Side-chain edits in a minibinder against a SocA-like antitoxin

The starting design was a helical minibinder of 63 residues, modelled with its second and fourth helices lying against a bacterial antitoxin SocA-like Panacea domain-containing protein. All structures and outcomes here come from a structure prediction model, and real binding may differ.

Target sequence: MNELSNIVAYLCHTYPHKHELSKARLTKLVYLADWYSALVDDQQITDIRWHFNHYGPYVDDVTTSISGNPDFAILNEQTMYGSTKYLIKYVGNLNINVLSERTRQILDAVINNTKQLYFNDFIDYVYSTYPVESKERYSDFDLVTLAREYKHNQPQSQ

Starting binder sequence: NIEEKFEAFFKKYKNLKIFYQLALKAIKDEEKKKQFLKEFLELIENGASEKEFVRFFESVLKQ

The predicted pose of the binder on its target:
């Protein structure tokens, strides 16, 4: 749990387009990090039990991890179309040494692979990952088991 | 040209990019890095399967 808030802090500090860091985007960035780690290390970097709904990965863990933490702020912004979006900002002093080098490498890969994707392309990228593409919505997903399935079963991504 | 081939490959095989990224970071020797990139390109040109790419990357990552 404290490790998750450090991951969220790293993402908020390091992601170049900070005004795009809604709760929804941060949750999906954490999902991608857990998926990458499941693929390459056979383990998640978080203890999150991932659940998928109509809108893809959906869990409250990210907001719960920062709840009551003064190093995080929630900002209200008006969109061009009059709706309100809620951005999460890190206002503390990031200490990268609380995260392992491997965890930072995975988070950097997530950022590098997503930082140029605007809203629809980002959603499409998340939906193209094996767990979202291959399994039924409204269920809990074991990412480590799915990573083994992907590597063993030769999934057809062509 | 090589950059374009890699970009096209990872657009098609999005789940493989993290393997490549970490394998490349794990190789510190420049000559071994060049050899890694050469072998990766050969696998692409030879039409290797997705499973063969996973095994190739894991041979670097799990050493």
């Amino acid at each position: 749990m404290n490790e998750l808030s450090n991951i969220v802090a790293y993402l908020c500090h390091t992601y170049p387009h900070k005004h795009e860091l809604s709760k929804a985007r941060l949750t999906k960035l954490v999902y991608l990090a857990d998926w990458y780690s499941a693929l390459v290390d056979d383990q998640q970097i978080t203890d999150i039990r991932w659940h998928f709904n109509h809108y893809g990965p959906y869990v409250d863990d990210v907001t719960t991890s920062i709840s009551g933490n003064p190093d995080f702020a929630i900002l209200n912004e008006q969109t061009m179309y009059g709706s309100t979006k809620y951005l999460i900002k890190y206002v503390g002093n990031l200490n990268i040494n609380v995260l392992s080098e491997r965890t930072r490498q995975i988070l950097d890969a997530v950022i590098n692979n997503t930082k140029q994707l605007y809203f629809n392309d980002f959603i499409d990228y998340v939906y193209s990952t094996y767990p979202v593409e291959s399994k039924e919505r409204y269920s809990d997903f074991d990412l480590v088991t799915l990573a083994r399935e992907y590597k063993h079963n030769q999934p057809q991504s062509q | 040209n090589i950059e374009e081939k890699f970009e096209a490959f990872f657009k098609k095989y999005k789940n493989l990019k993290i393997f490549y990224q970490l394998a490349l970071k794990a190789i510190k020797d420049e000559e071994k890095k060049k050899q890694f990139l050469k072998e990766f390109l050969e696998l692409i040109e030879n039409g290797a399967s997705e499973k063969e790419f996973v095994r190739f990357f894991e041979s670097v990552l799990k050493q």

On the binder's second helix, Ile18, Phe19 and Leu22 gathered around target Val40, while Asn15 and Gln21 formed hydrogen bonds to target Trp35 and Asn113, respectively. On its fourth helix, Glu50 hydrogen-bonded to target Tyr150, and salt bridges joined Glu58 to target Lys151 and Lys62 to target Asp42. Each edit was made to the best binder so far, called the reference, and judged against it.

The first design carried Leu61Lys, on the fourth helix, and its predicted binding was weaker. The leucine had only grazed target Arg102, whereas lysine put a positive charge beside that arginine, probably causing repulsion. The salt bridge from binder Lys62 to target Asp42 also disappeared.

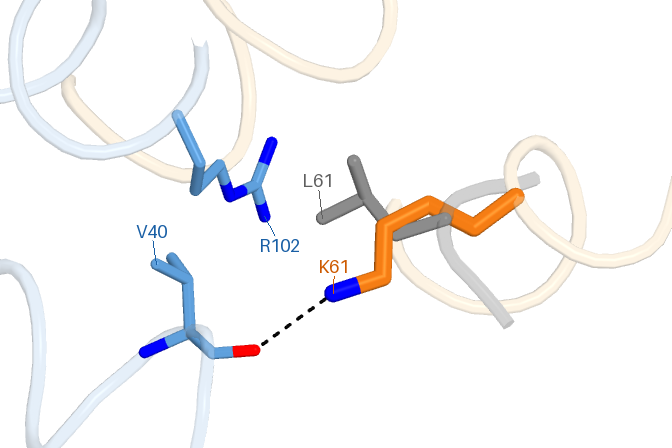
Leu61Lys, with the old side chain in gray, the new one in orange, and target Val40 and Arg102 in blue. In every panel, a dashed line is a polar contact in that particular model; the text counts only contacts that most of the models share.

Phe19Tyr, on the second helix, was predicted to be very damaging. Both rings rested against target Leu39 and Val40, and tyrosine added a hydrogen bond to the backbone of that leucine. These contacts do not explain the loss, although partly burying a hydroxyl can cost more than its hydrogen bond repays.

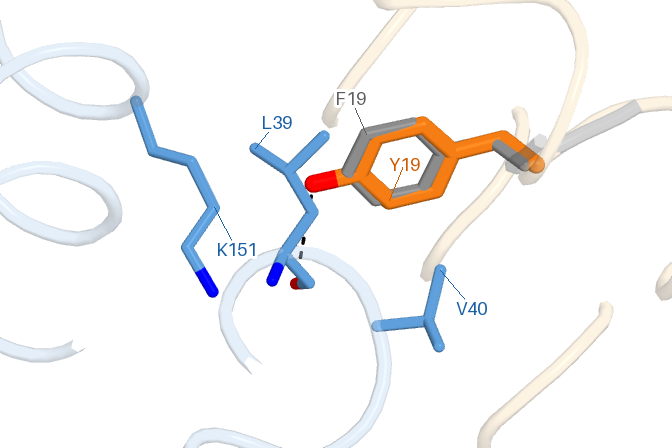
Phe19Tyr with target Leu39, Val40 and Lys151.

Lys17Leu, on the same helix, left predicted binding about the same and was not kept. Leucine lay against target Asn113 as lysine had, suggesting that this contact needed no charge. Elsewhere, binder Leu22 lost touch with target Gln105.

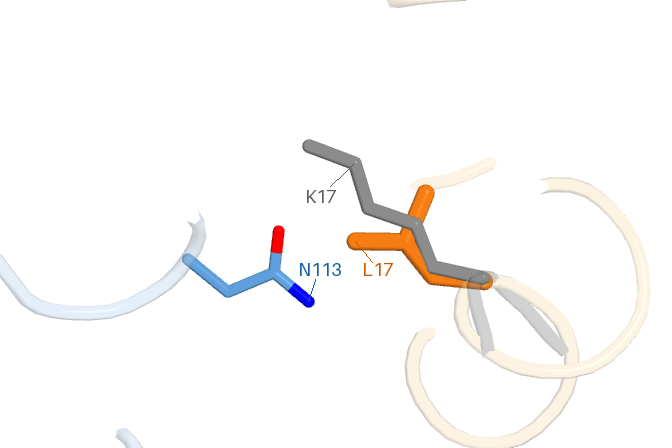
Lys17Leu beside target Asn113.

With Asn15Gly, the design was much less likely to bind, by the model. Asparagine had hydrogen-bonded to target Trp35 and leaned on Tyr150, while glycine merely brushed target Leu39 and Tyr150. Removing the side chain apparently removed a polar anchor.

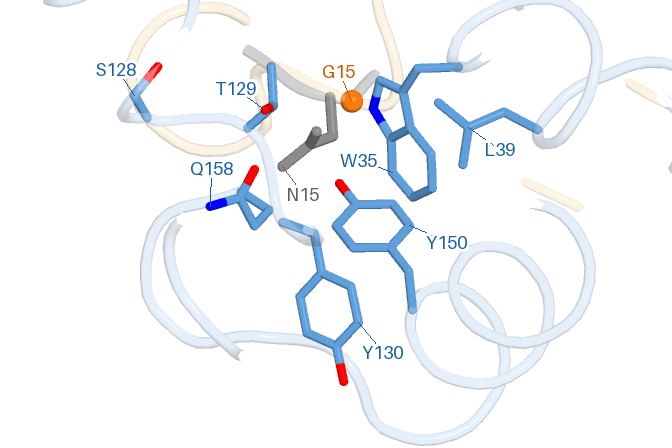
Asn15Gly amid target residues including Trp35, Leu39 and Tyr150.

The predicted effect of Val54Tyr, on the fourth helix, was strongly negative. Valine had touched target Lys151, and the larger ring reached Tyr150 as well. Binder Glu50 stopped packing against that target tyrosine, while binder Asn15 gained a hydrogen bond to it. The ring may have crowded a site better suited to a small residue.

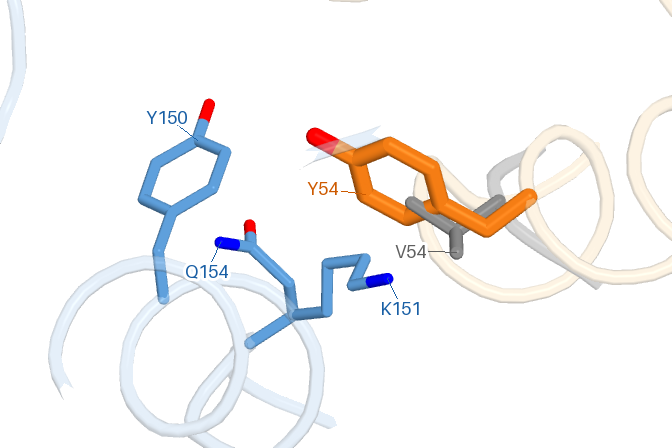
Val54Tyr with target Tyr150, Lys151 and Gln154.

The Leu61Tyr design was predicted to bind more weakly. It exchanged a glancing contact with target Arg102 for packing against target Val40, which offers no clear reason for the decline.

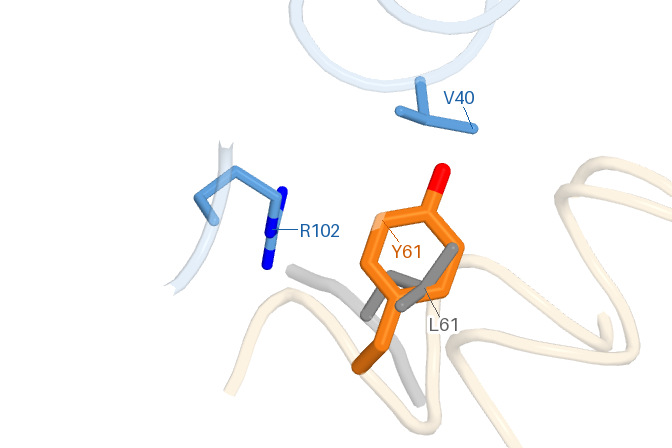
Leu61Tyr near target Val40 and Arg102.

Lys17Asp made predicted binding much weaker. Aspartate formed a hydrogen bond to target Asn113, where lysine had simply rested against it. A short, charged side chain may be a poor substitute for lysine's long hydrocarbon stem, because a carboxylate is costly to draw out of water.

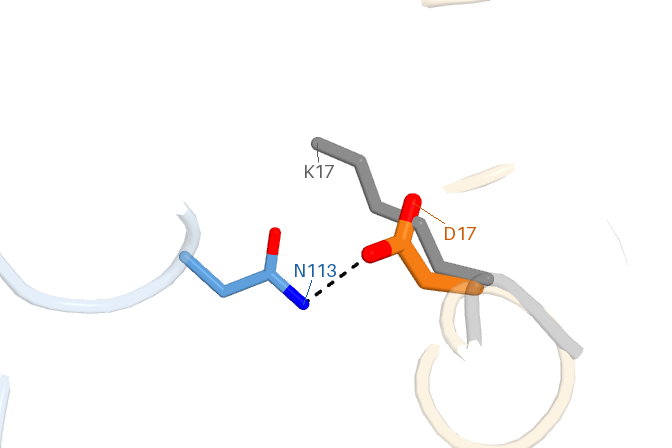
Lys17Asp beside target Asn113.

Phe19Val had a large negative predicted effect. Valine kept the contact with target Val40 but met Tyr36 instead of Leu39, and binder Ile18 moved from target Val40 toward Val110 and Asn113. This suggests that the phenyl ring helped seat the helix on the hydrophobic patch.

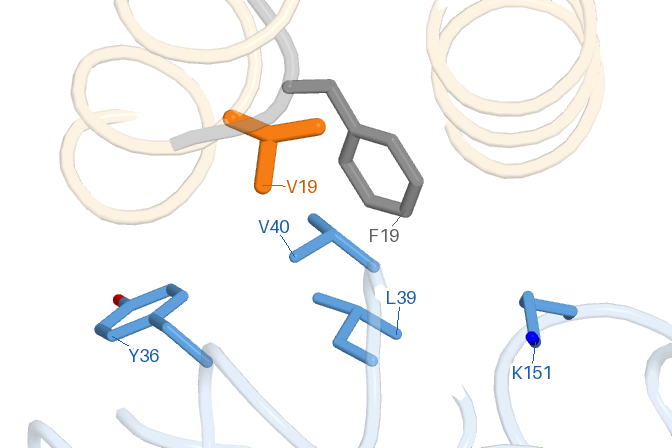
Phe19Val with target Tyr36, Leu39, Val40 and Lys151.

One helical turn along, Leu22Val was predicted to be highly damaging. Leucine had spanned target Val40, Arg102 and Gln105, but valine reached only Val40. Shorter reach is a plausible cause, and valine is also less at home in a helix.

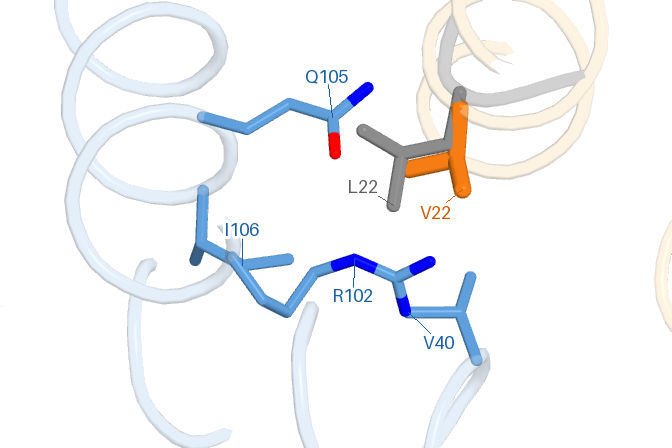
Leu22Val with target Val40, Arg102, Gln105 and Ile106.

Tyr13Phe, in the loop before the second helix, was predicted to be tolerated, with no clear gain, and was not carried forward. Neither ring made a lasting contact with the target, although binder Leu16 now met target Tyr150.

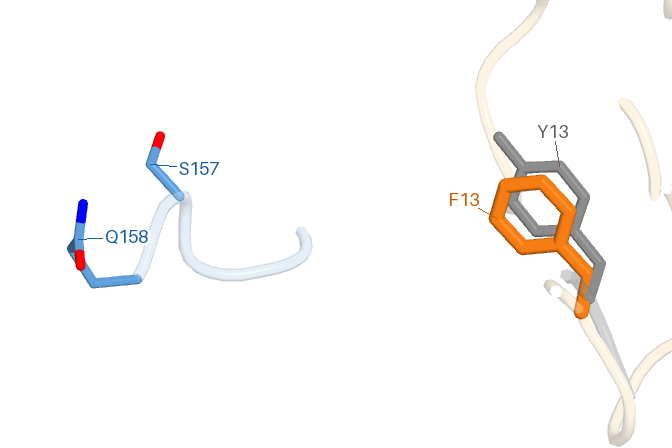
Tyr13Phe with target Ser157 and Gln158.

With Lys17Ile, predicted binding was stronger, and this design became the reference. Isoleucine preserved the contact with target Asn113, while binder Leu16 settled against target Tyr150 and binder Ile18 against target Leu39. Since leucine had brought no gain here, the benefit probably involved isoleucine's shape, branched close to the backbone, more than hydrophobicity alone.

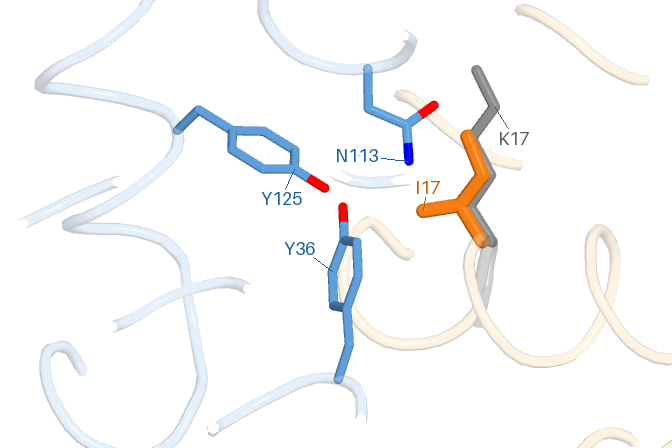
Lys17Ile with target Tyr36, Asn113 and Tyr125.

Added to this reference, Tyr13Trp had a negative predicted effect. Like tyrosine, tryptophan found no consistent partner on the target, but binder Leu16 lost its contact with target Tyr150. The bulkier ring may have acted indirectly by disturbing the start of the helix.

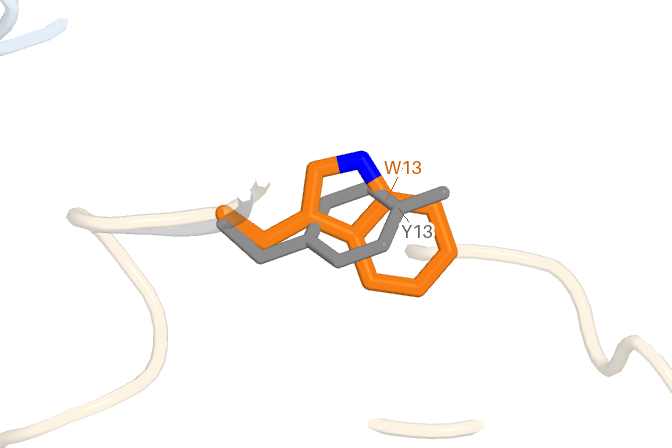
Tyr13Trp, with no target residue near enough to be drawn.

The Leu22Trp design was predicted to bind far more weakly. Tryptophan retained leucine's partners and added target Ile106 and Ala109, yet binder Leu16 parted from target Tyr150. Accommodating so large a ring may have compromised the fit elsewhere.

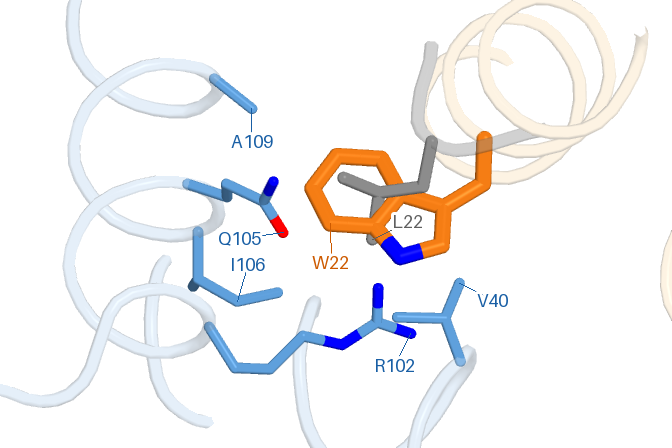
Leu22Trp with target Val40, Arg102, Gln105, Ile106 and Ala109.

Asn15Met made binding less likely, by the model. In the reference, asparagine hydrogen-bonded to both target Trp35 and the backbone of target Tyr130. Methionine made neither bond and lay against target Tyr125 and Thr129, a nonpolar contact that seemingly could not replace them.

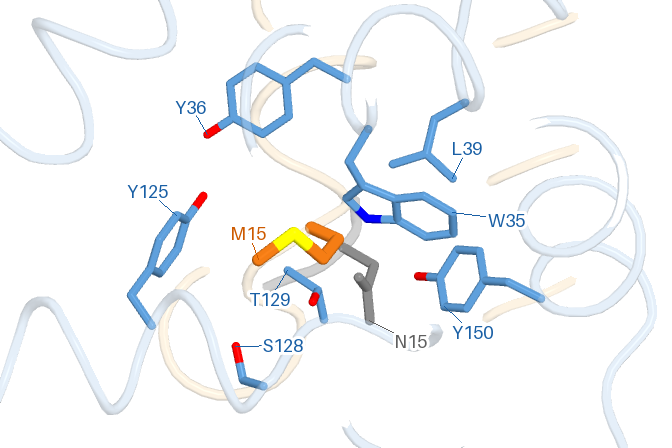
Asn15Met amid target residues including Trp35, Tyr125, Thr129 and Tyr150.

Leu22Asp was predicted to be severely damaging. The model could not place this binder with confidence, so no new contacts can be described. A short carboxylate would plausibly be a poor cover for target Val40, even with the positive target Arg102 nearby.

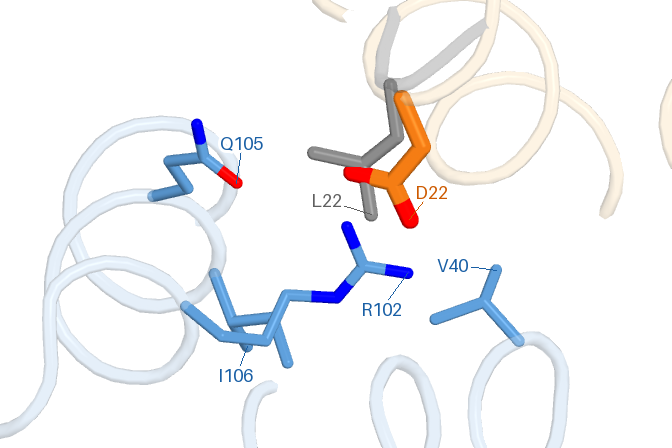
Leu22Asp laid onto the reference's pose, with target Val40, Arg102, Gln105 and Ile106.

Predicted binding was much weaker with Asn15Val. Valine touched target Tyr36 in place of asparagine's hydrogen-bonding partners. Binder Ile18 shifted from target Leu39 toward Ile106 and Ala109, and binder Gln21 lost its bond to target Asn113. Together with the glycine and methionine results, this suggests that asparagine's amide helped position the helix.

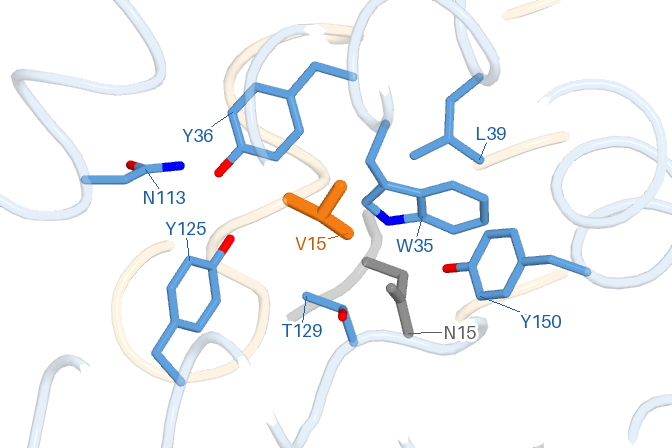
Asn15Val amid target residues including Trp35, Tyr36, Asn113 and Tyr150.

On the fourth helix, Lys51Arg had an essentially neutral predicted effect, so the reference stood. Lysine had only skimmed target Lys151 and His152, whereas arginine lay against target Gln154 and hydrogen-bonded to it. A bond to a loop so near the end of the modelled chain may be worth little.

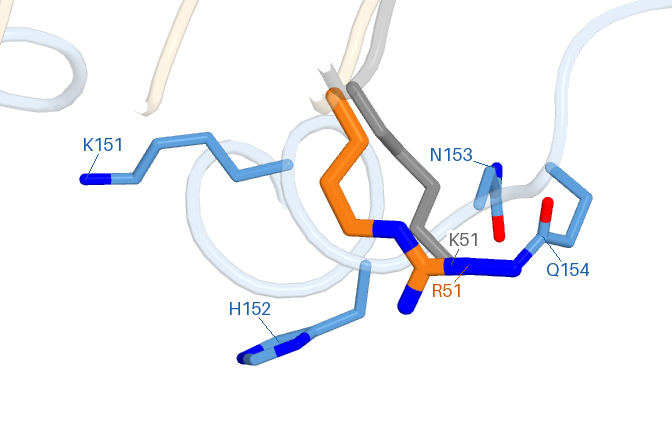
Lys51Arg with target Lys151, His152, Asn153 and Gln154.

Leu22Val, now made alongside binder Ile17, weakened predicted binding. Valine again held target Val40 but lost Arg102 and Gln105. New contacts from binder Ile18 to target Ile106 and from binder Lys25 to target Gln105 may explain why the penalty was smaller than before.

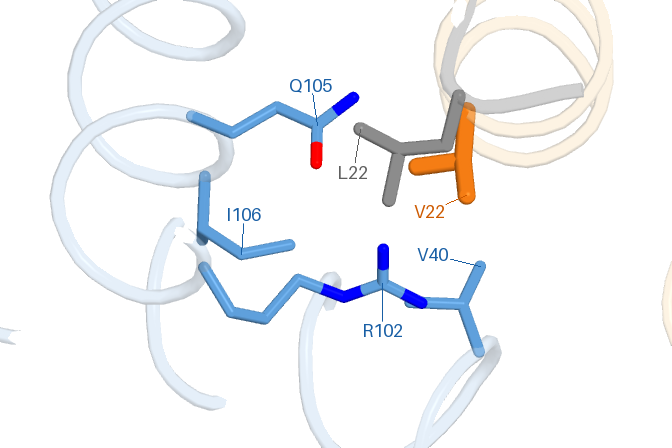
Leu22Val with target Val40, Arg102, Gln105 and Ile106.

Lys14Pro, at the start of the second helix, was predicted to be advantageous and was kept. Lysine had contacted target Tyr125, and proline nestled against both Tyr125 and Ser128. Proline often suits a helix's first turn, so its ring may have steadied the backbone while widening the contact.

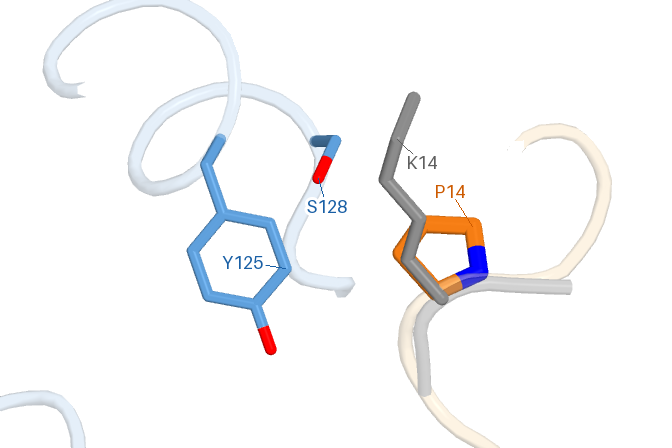
Lys14Pro with target Tyr125 and Ser128.

The best design overall combined Lys17Ile and Lys14Pro. It was predicted to bind much more tightly than the starting design, with a confidently modelled interface.

Final binder sequence: NIEEKFEAFFKKYPNLIIFYQLALKAIKDEEKKKQFLKEFLELIENGASEKEFVRFFESVLKQ

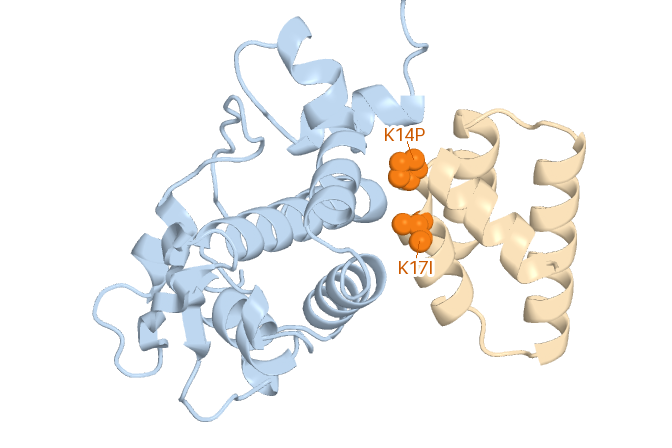
The final complex, with the target in pale blue, the binder in pale orange, and the Lys14Pro and Lys17Ile side chains as orange spheres.

Against this target, the predictions favor a closely fitted hydrophobic group of binder Ile18, Phe19 and Leu22 over target Tyr36, Leu39 and Val40. Binder position 19 did best with a plain phenyl ring, and position 22 with a medium-sized nonpolar side chain. Beside them, the predictions favor binder Asn15 for its hydrogen bonds to target Trp35 and the Tyr130 backbone, a rigid Pro14 against target Tyr125 and Ser128, and a branched Ile17 against target Asn113. On the binder's fourth helix, compact Val54 and Leu61 were preferred to the replacements tried. Binder Glu50, Glu58 and Lys62 supplied polar contacts there but, like Ile18 and Gln21, were never varied.

In the binder, the predictions argue against removing the amide at position 15, placing aspartate at 17 or 22, shrinking 19 or 22, adding bulk at 13, 19, 22, 54 or 61, and putting a positive charge beside target Arg102. An extra contact or hydrogen bond was often not enough to strengthen predicted binding when it came with a different side-chain size or polarity.